# Reading an antibody interface with a DUF1878 family protein

The starting design is an antibody Fv that sits across the helices and loops of a DUF1878 family protein from Bacillaceae.

Target: MEAIHKRLDKIEFHMRLLAKMKEEGEYPFYRMVIEQGLTEEELIEVYKLCAEVNKKMHEQVEEGLLSRSSLLTHFVGMLNIKLDPLSTIRAIQAQEKLYQELMETLLKVSPYR

Starting design: VH: QVQLQESGPGLVKPSETLSLTCTVSGFSVSKNLLHWVRQAPGKGLEWLGVILRNIKTVYNTPFTSRLTISVDTSKNQFSLKLSSVTAADTAVYYCARQFLVTLDHWGQGTLVTVSS VL: EIVLTQSPDFQSVTPKEKVTITCRASQSVGSLLHWYQQKPDQSPKLLIKHASTLHSGIPSRFSGSGSGTDFTLTINSLEAEDAATYYCQQSENQPYTFGQGTKLEIK

The two are predicted to dock like this:
């Protein structure tokens, strides 16, 4: 009983140190994951969505018909409801080099032009 | 339970602005993707545009200068305004919700006639 | 924009027979091709999503197949209530587009 309590205190202390190490925004998307209470499974699903829409983007380029608005609509339509779309796009852009081009593309969508 | 209902005037004069409201229940307009689709009498379906969780709107190309889609979060409604209408804009207008990548729920539609 | 061409435009069909409707896209839409049913004086109703996945509550006599540019909606044993207009729709690229429709009537 006391051993469990001391383990939790140590885990909480280590979590505070880890949060301090990330305070400068190096992992803004993981911060959102923590703040919004995503499970590991929910995080994996977000990355699967990124991969799917990234594949769609490259297929559209090969066909010569890139539609940025259709990519944004697909991403927002399937994004976990706990996550704000614009904040998430910016956070993933800042954190994940693999999806940086995709997120830049999503941010370029004009409201109606 | 998810429901959408279009409302607005059934008759609009040429050159005026067509204005419709979609009242929704069972979900929030600010957390969903919402579309307008129309159908001229005896014709097929024409996609007009979408509003993406209150962050962006996208319009079908022929309508970019005349069409506005907007949201009223406090009333849980979204609306369509189509300016400078002609007889070609006579149609049944539908609002619809996107779930994942499809339009899974539609309103019952409202006929708008453009006539002098 | 991506043009969807359905065939046939109209078909008169005997109950209990198999009906096939095709949809051809002017360029690849992958599997982002969906089917809607519209009965007279009603709004469209989602039938098939992602080319082949049956939407919840839709009878198993409906099925879809295809990928890329060529897609098929099949009704294996036509019932009287299936008299309607059927539309394919693509969500690969915006503007989203619908096929011109296929009207089915009962003989």
């Amino acid at each position: 009983m006391e051993a469990i309590h001391k383990r939790l205190d140590k885990i909480e202390f280590h979590m505070r140190l880890l949060a301090k190490m990330k305070e400068e925004g190096e992992y803004p998307f993981y911060r959102m994951v923590i703040e919004q209470g995503l499970t590991e499974e929910e995080l994996i699903e977000v990355y699967k969505l990124c991969a799917e829409v990234n594949k769609k983007m490259h297929e559209q380029v090969e066909e010569g018909l890139l539609s940025r608005s259709s990519l944004l609509t697909h991403f927002v339509g399937m994004l976990n409801i706990k996550l704000d779309p614009l904040s998430t796009i910016r956070a993933i852009q800042a954190q994940e080099k693999l999806y940086q081009e995709l997120m830049e593309t999503l941010l370029k969508v004009s409201p109606y032009r | 339970q998810v429901q959408l209902q279009e409302s607005g005037p059934g008759l609009v004069k040429p050159s005026e602005t067509l204005s419709l409201t979609c009242t929704v229940s069972g979900f929030s307009v600010s957390k969903n993707l919402l579309h307008w689709v129309r159908q001229a009498p005896g014709k097929g379906l024409e996609w007009l545009g979408v509003i993406l969780r209150n962050i962006k709107t996208v319009y079908n190309t022929p309508f970019t200068s005349r069409l506005t889609i907007s949201v009223d979060t406090s009333k849980n409604q979204f609306s369509l305004k189509l300016s400078s209408v002609t007889a070609a804009d006579t149609a049944v207008y539908y609002c619809a919700r996107q779930f994942l990548v499809t339009l899974d729920h539609w309103g019952q539609g409202t006929l708008v006639t453009v006539s002098s | 924009e991506i043009v969807l061409t359905q065939s046939p435009d109209f078909q008169s069909v005997t109950p209990k027979e198999k009906v096939t409707i095709t949809c051809r896209a002017s360029q690849s839409v992958g599997s982002l091709l969906h089917w809607y049913q519209q009965k007279p004086d009603q709004s469209p109703k989602l039938l098939i999503k992602h080319a082949s996945t049956l939407h919840s509550g839709i009878p198993s006599r409906f099925s879809g197949s295809g990928s890329g540019t060529d897609f098929t909606l099949t009704i294996n044993s036509l019932e009287a209530e299936d008299a309607a207009t059927y539309y394919c729709q693509q969500s690969e690229n915006q503007p989203y587009t619908f096929g011109q429709g296929t009207k089915l009537e009962i003989k």

All structures here are predictions, and every outcome is computed from their interfaces rather than measured. Numbering runs sequentially along each chain, without an antibody scheme, and binder residues are marked VH or VL.

VH L33 in CDR-H1 lies on target T73, V76 and G77. CDR-H2 covers a largely nonpolar patch around target L72, V76 and P85, while CDR-H3 meets target H74 and M78. CDR-L3 makes hydrogen bonds to a more polar stretch that includes target K56, S69, S70 and T73. Each mutant is built on the best design so far, called the template, and compared with it.

## CDR-H3 and the surface around target T73

The first mutant is VH L100K, which replaces a leucine resting on target M78. Predicted affinity rises, and the mutant becomes the template. The lysine still lies on M78, and elsewhere VL E92 gains a salt bridge to target K56. Lysine's long hydrocarbon stem can probably stand in for leucine while its charged tip stays in water, though the local contacts alone do not explain the gain.

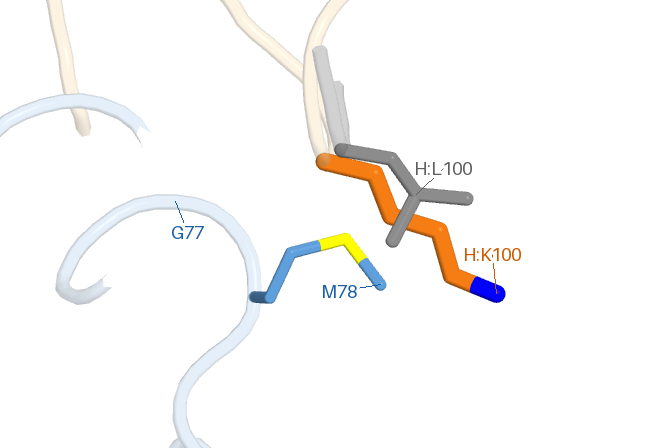
VH L100K beside target G77 and M78, with the old side chain in gray, the new one in orange and target residues in blue. The close-ups each come from a single predicted structure, whose polar contacts are dashed; a bond that most other predictions lack is treated as absent in the text.

VH V50E + VL S91H changes two residues that only graze target T73 and K56, respectively. This mutant is far less likely to bind, by the model, and is set aside. It cannot be placed reliably on the target, so there are no new contacts to read. A partly buried charge or a crowded histidine could be responsible.

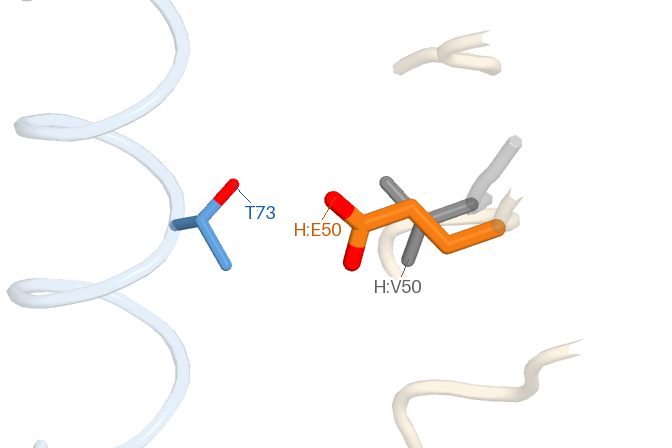
The site of VH V50E, near target T73.

In VH V58I + VL Q94V, the outgoing valine touches target S69, and the glutamine hydrogen-bonds to target S69 and T73. The pair is predicted to stabilize the complex and is carried forward. VH I58 stays on S69, while VL V94 packs against target S70 and T73 and keeps a backbone hydrogen bond to S70. Close nonpolar packing may be worth more here than the lost side-chain hydrogen bonds, although neither substitution can be credited alone.

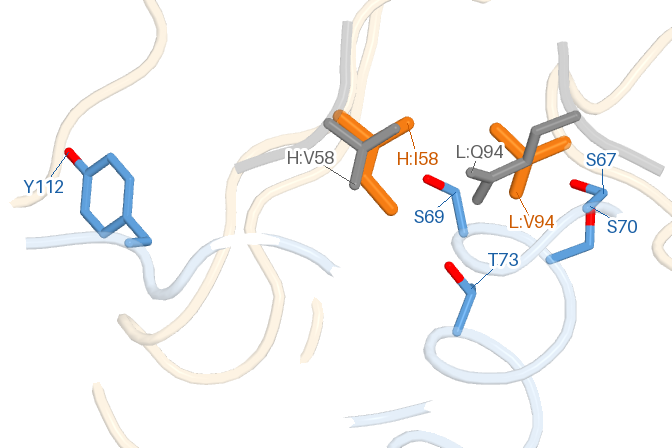
VL Q94V and VH V58I with target S67, S69, S70, T73 and Y112.

## CDR-H1 and CDR-H2

VH N32Y replaces an asparagine that has no lasting contact with the target. The substitution is predicted to be beneficial and joins the template. The tyrosine only brushes target I81, which explains little. Its ring might help to shape CDR-H1 or shelter the edge of the interface.

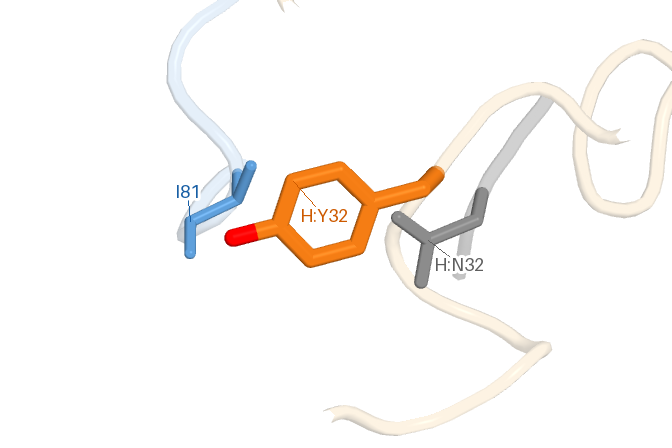
VH N32Y next to target I81.

Next comes VH R53L + I58Q. The arginine lies across target V76 and P85 and hydrogen-bonds to the backbone of target L83, while the isoleucine touches target S69. Predicted affinity falls sharply, and the template stands. VH Q58 forms a hydrogen bond to S69, but VH L53 holds no steady contact. Losing the arginine's reach and hydrogen bond is a plausible cause, though the glutamine may contribute.

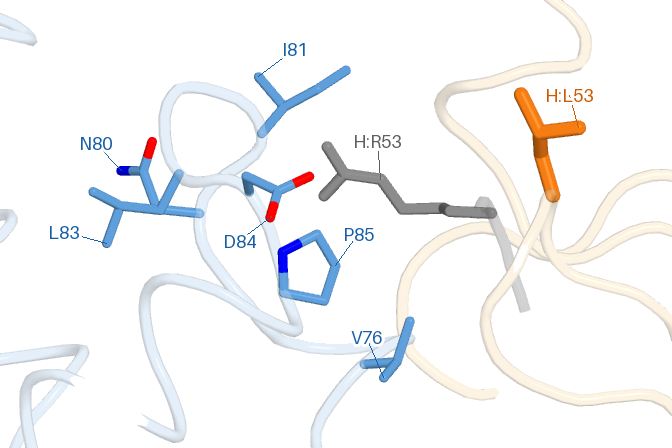
VH R53L among target V76, L83, D84 and P85.

VH K31D + L52F + K100R alters all three heavy-chain loops. In the template, VH K31 skims target I81, VH L52 rests on target L72 and T73, and VH K100 lies on target M78. The mutant is predicted to bind much more weakly and is dropped. VH D31 now packs against I81, and VH R100 adds a backbone hydrogen bond to target G77. However, VH F52 shifts onto target V76 and P85, and VH R53 loses its hold on target V76 and L83, pairing with target D84 instead. The larger ring may be displacing its neighbor, but the three effects cannot be separated.

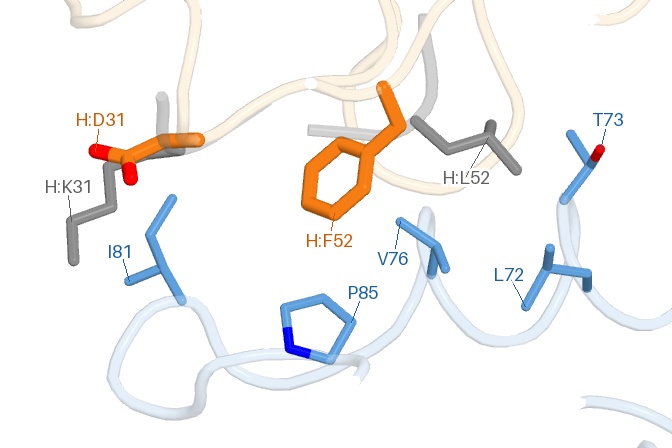
VH L52F and K31D with target L72, T73, V76, I81 and P85.

VH K56A + VH V101D + VL N93L spans both chains. The lysine touches target L72 and V109 and hydrogen-bonds to the V109 backbone, the valine touches target M78, and the asparagine touches target S70. This mutant is predicted to bind more tightly and becomes the template. All three new side chains make only glancing contacts, while VH I55 gains packing against target L72. Removing the long lysine may let CDR-H2 settle onto that leucine, although either of the other substitutions could matter too.

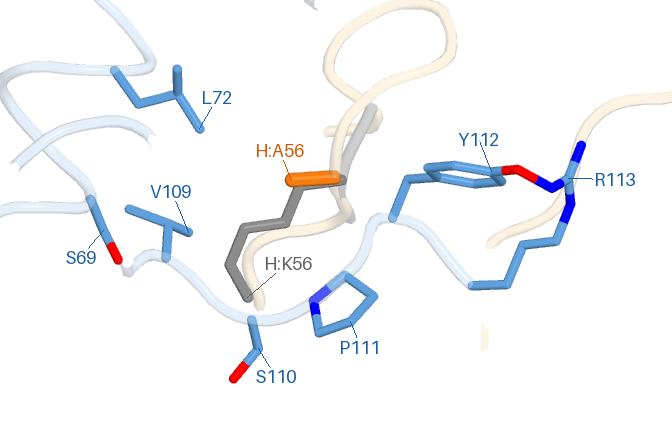
VH K56A facing target S69, L72 and the segment from V109 to R113.

## CDR-L3 and its neighbors

VL Y96N removes a ring that leans on target T73. The substitution is predicted to be neutral, and the template keeps its tyrosine. The asparagine makes no lasting contact, while VH R53 and VH T57 pick up contacts with target Y112. Either the ring contributes little or those gains offset its loss.

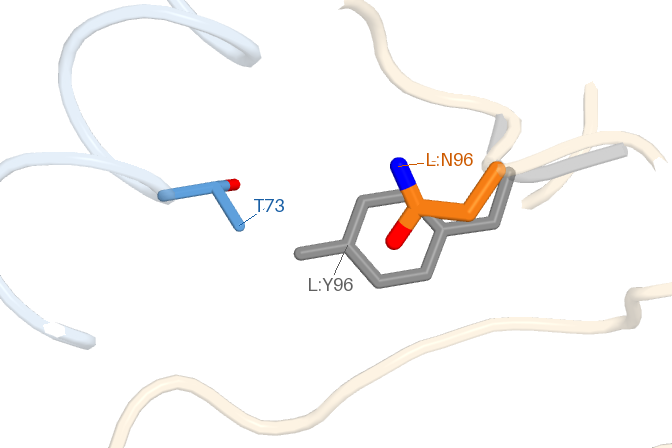
VL Y96N near target T73.

VL V94H replaces the valine now nestled against target S69, S70 and T73. Predicted affinity falls, so valine stays. Histidine touches the same residues and adds hydrogen bonds to S69 and T73, but VL Y96 loses contact with T73 and VH I55 with target L72. The bulkier side chain probably makes its bonds at the expense of the fit elsewhere.

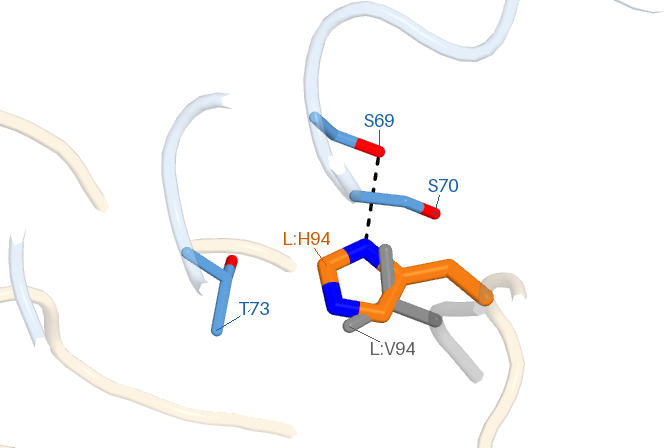
VL V94H against target S69, S70 and T73.

In VH I55L + VL E92N + VL L93N, the isoleucine covers target L72, P85 and L86 and shares a backbone hydrogen bond with target Y112. The glutamate forms the salt bridge to target K56, and the leucine grazes target Q60, S67 and S70. The combination is predicted to destabilize the complex and is not kept. VH L55 retains the packing but loses the Y112 bond, VL N92 trades the salt bridge for hydrogen bonds, and VL N93 hardly reaches S70. Either lost interaction could account for the decline.

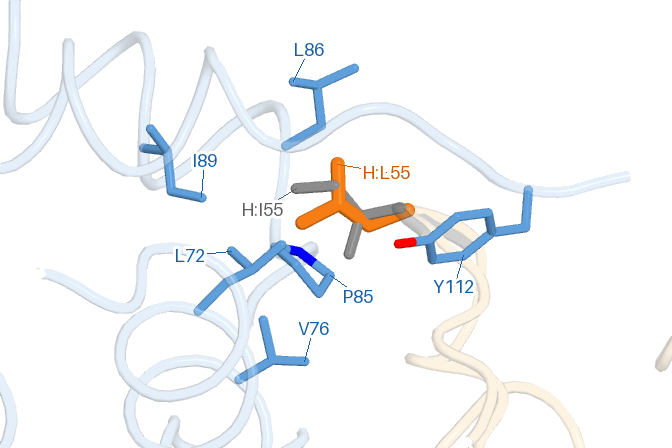
VH I55L with target L72, P85, L86 and Y112.

## The heavy-chain loops along target L72 to M78

VH L33T shortens a side chain that covers target V76 and G77. The mutant is less likely to bind, by the model, and leucine is retained. Threonine makes only faint contact with those residues, and VH I55 comes away from target L72. Because glycine has no side chain, the binder probably needs leucine's nonpolar reach to meet the helix here.

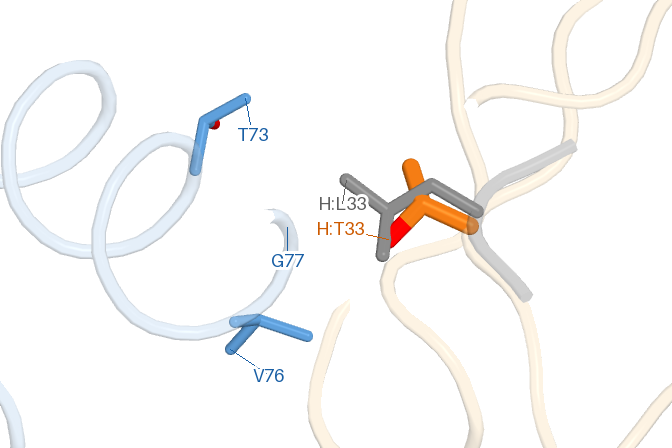
VH L33T over target T73, V76 and G77.

VH Q98T changes a glutamine in light contact with target G77. The substitution is predicted to be deleterious, leaving the template unchanged. Threonine has no steady partner on the target, although VH D101 gains a hydrogen bond to target H74. These contacts do not explain the loss well, and the glutamine may instead support the shape of CDR-H3.

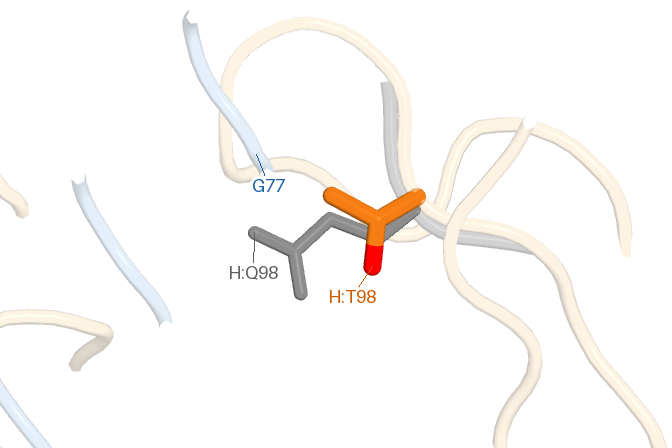
VH Q98T near target G77.

VH A56K + K100L restores two starting residues. The alanine skims target L72 and V109 through Y112, and the lysine rests on target M78. Predicted affinity falls, and neither reversion is kept. VH L100 still touches M78, and VH K56 packs against target L72, V109 and P111 and bonds to the target S110 backbone. Meanwhile VH I55 loses L72, which suggests that the two neighbors compete for it. The earlier result at VH position 100 suggests that the leucine shares the cost.

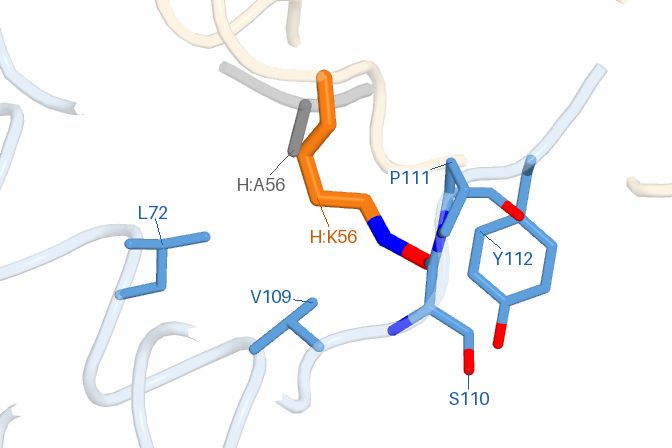
VH A56K beside target L72, V109, S110, P111 and Y112.

## CDR-H2 and CDR-L3

VH I55L now appears alone, changing the residue that spans target L72, P85 and L86 and bonds to the target Y112 backbone. The mutant is predicted to bind more weakly, so isoleucine remains. Leucine keeps L72 and L86 but loses P85 and the Y112 bond. That bond is absent from both mutants carrying this leucine, which suggests that isoleucine's branching near the backbone helps to position the loop.

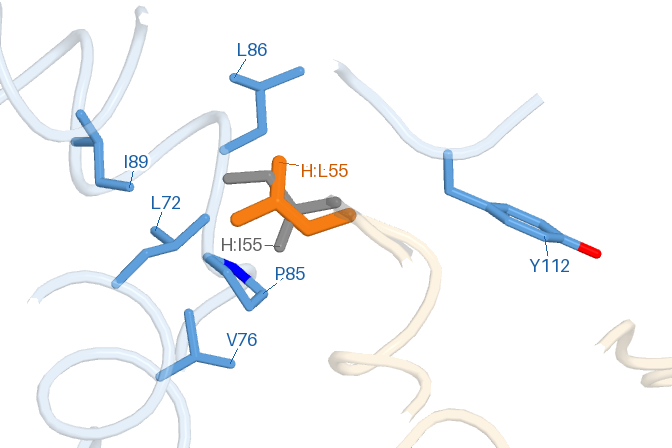
VH I55L amid target L72, V76, P85, L86, I89 and Y112.

VH A56K + VL V94F enlarges the alanine bordering target L72 and V109 through Y112, along with the valine on target S69, S70 and T73. The pair is predicted to destabilize the complex severely and is discarded. No dependable bound arrangement emerges. VH K56 is compatible with a defined interface in earlier designs, so crowding by phenylalanine is the likelier cause, though it is not tested alone.

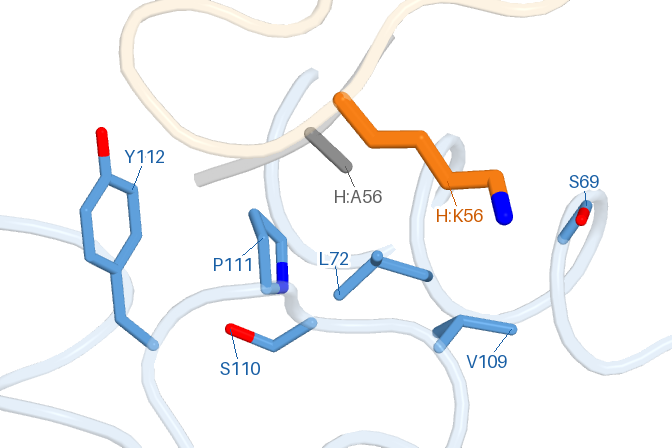
The site of VH A56K, with target S69, L72 and V109 through Y112.

VH K31I + VH I58V + VL V94Q replaces the lysine grazing target I81, the isoleucine on target S69 and the valine on target S69, S70 and T73. Predicted affinity falls, and the template is retained. VH I31 packs against I81, VH V58 stays on S69, and VL Q94 hydrogen-bonds to S69 and T73. As with histidine at VL position 94, VH I55 loses target L72 and VL Y96 loses T73. The repetition suggests that a longer polar residue here disturbs the wider fit, although the other substitutions may contribute.

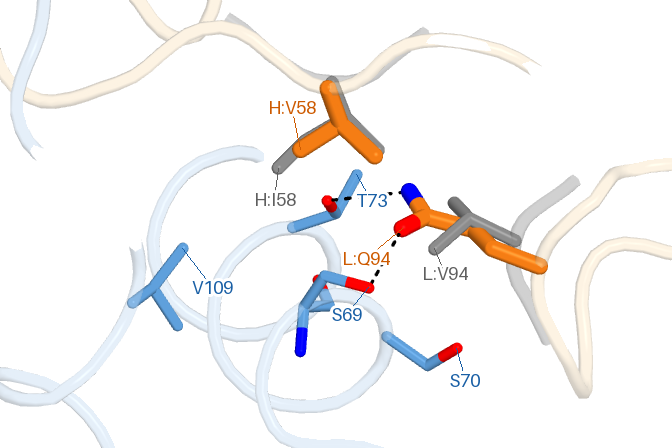
VL V94Q and VH I58V with target S69, S70, T73 and V109.

## The whole interface

The best design of the series carries VH N32Y + K56A + V58I + L100K + V101D and VL N93L + Q94V. It is predicted to bind far more tightly than the starting design, and its interface is modelled with confidence.

Best design: VH: QVQLQESGPGLVKPSETLSLTCTVSGFSVSKYLLHWVRQAPGKGLEWLGVILRNIATIYNTPFTSRLTISVDTSKNQFSLKLSSVTAADTAVYYCARQFKDTLDHWGQGTLVTVSS VL: EIVLTQSPDFQSVTPKEKVTITCRASQSVGSLLHWYQQKPDQSPKLLIKHASTLHSGIPSRFSGSGSGTDFTLTINSLEAEDAATYYCQQSELVPYTFGQGTKLEIK

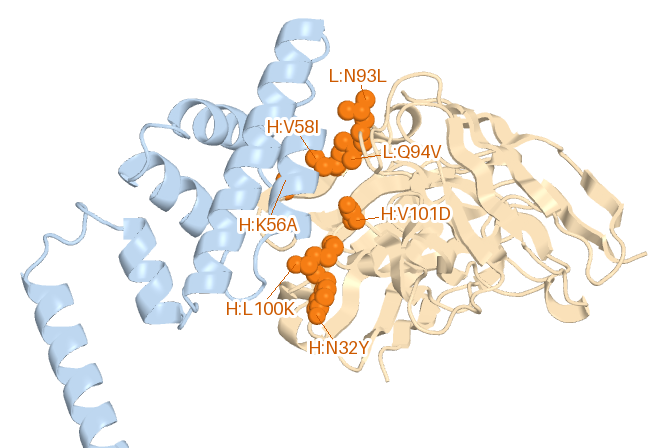
The whole final complex, with the target in pale blue, the binder in pale orange and side chains that differ from the start as orange spheres.

The predictions favor well-fitted aliphatic side chains over the target's helical surface: leucine at VH 33 on target V76 and G77, and isoleucine at VH 55 on target L72, P85 and L86. At VL 94 they favor a compact valine, even though target S69, S70 and T73 offer hydroxyl groups. They also prefer lysine to leucine at VH 100, beside target M78, and favor VH Y32 and VH Q98 despite their sparse contacts.

With less certainty, because the evidence comes from combined substitutions, they favor VH L52 on target L72 and T73, VH R53 reaching the target L83 backbone, a small residue at VH 56, isoleucine at VH 58, and an acidic VL 92 opposite target K56.

They argue against larger residues at VL 94, threonine at VH 33 or VH 98, leucine at VH 55, and the pairing of VH V50E with VL S91H. On this target, an added hydrogen bond is generally not expected to repay the loss of packing nearby.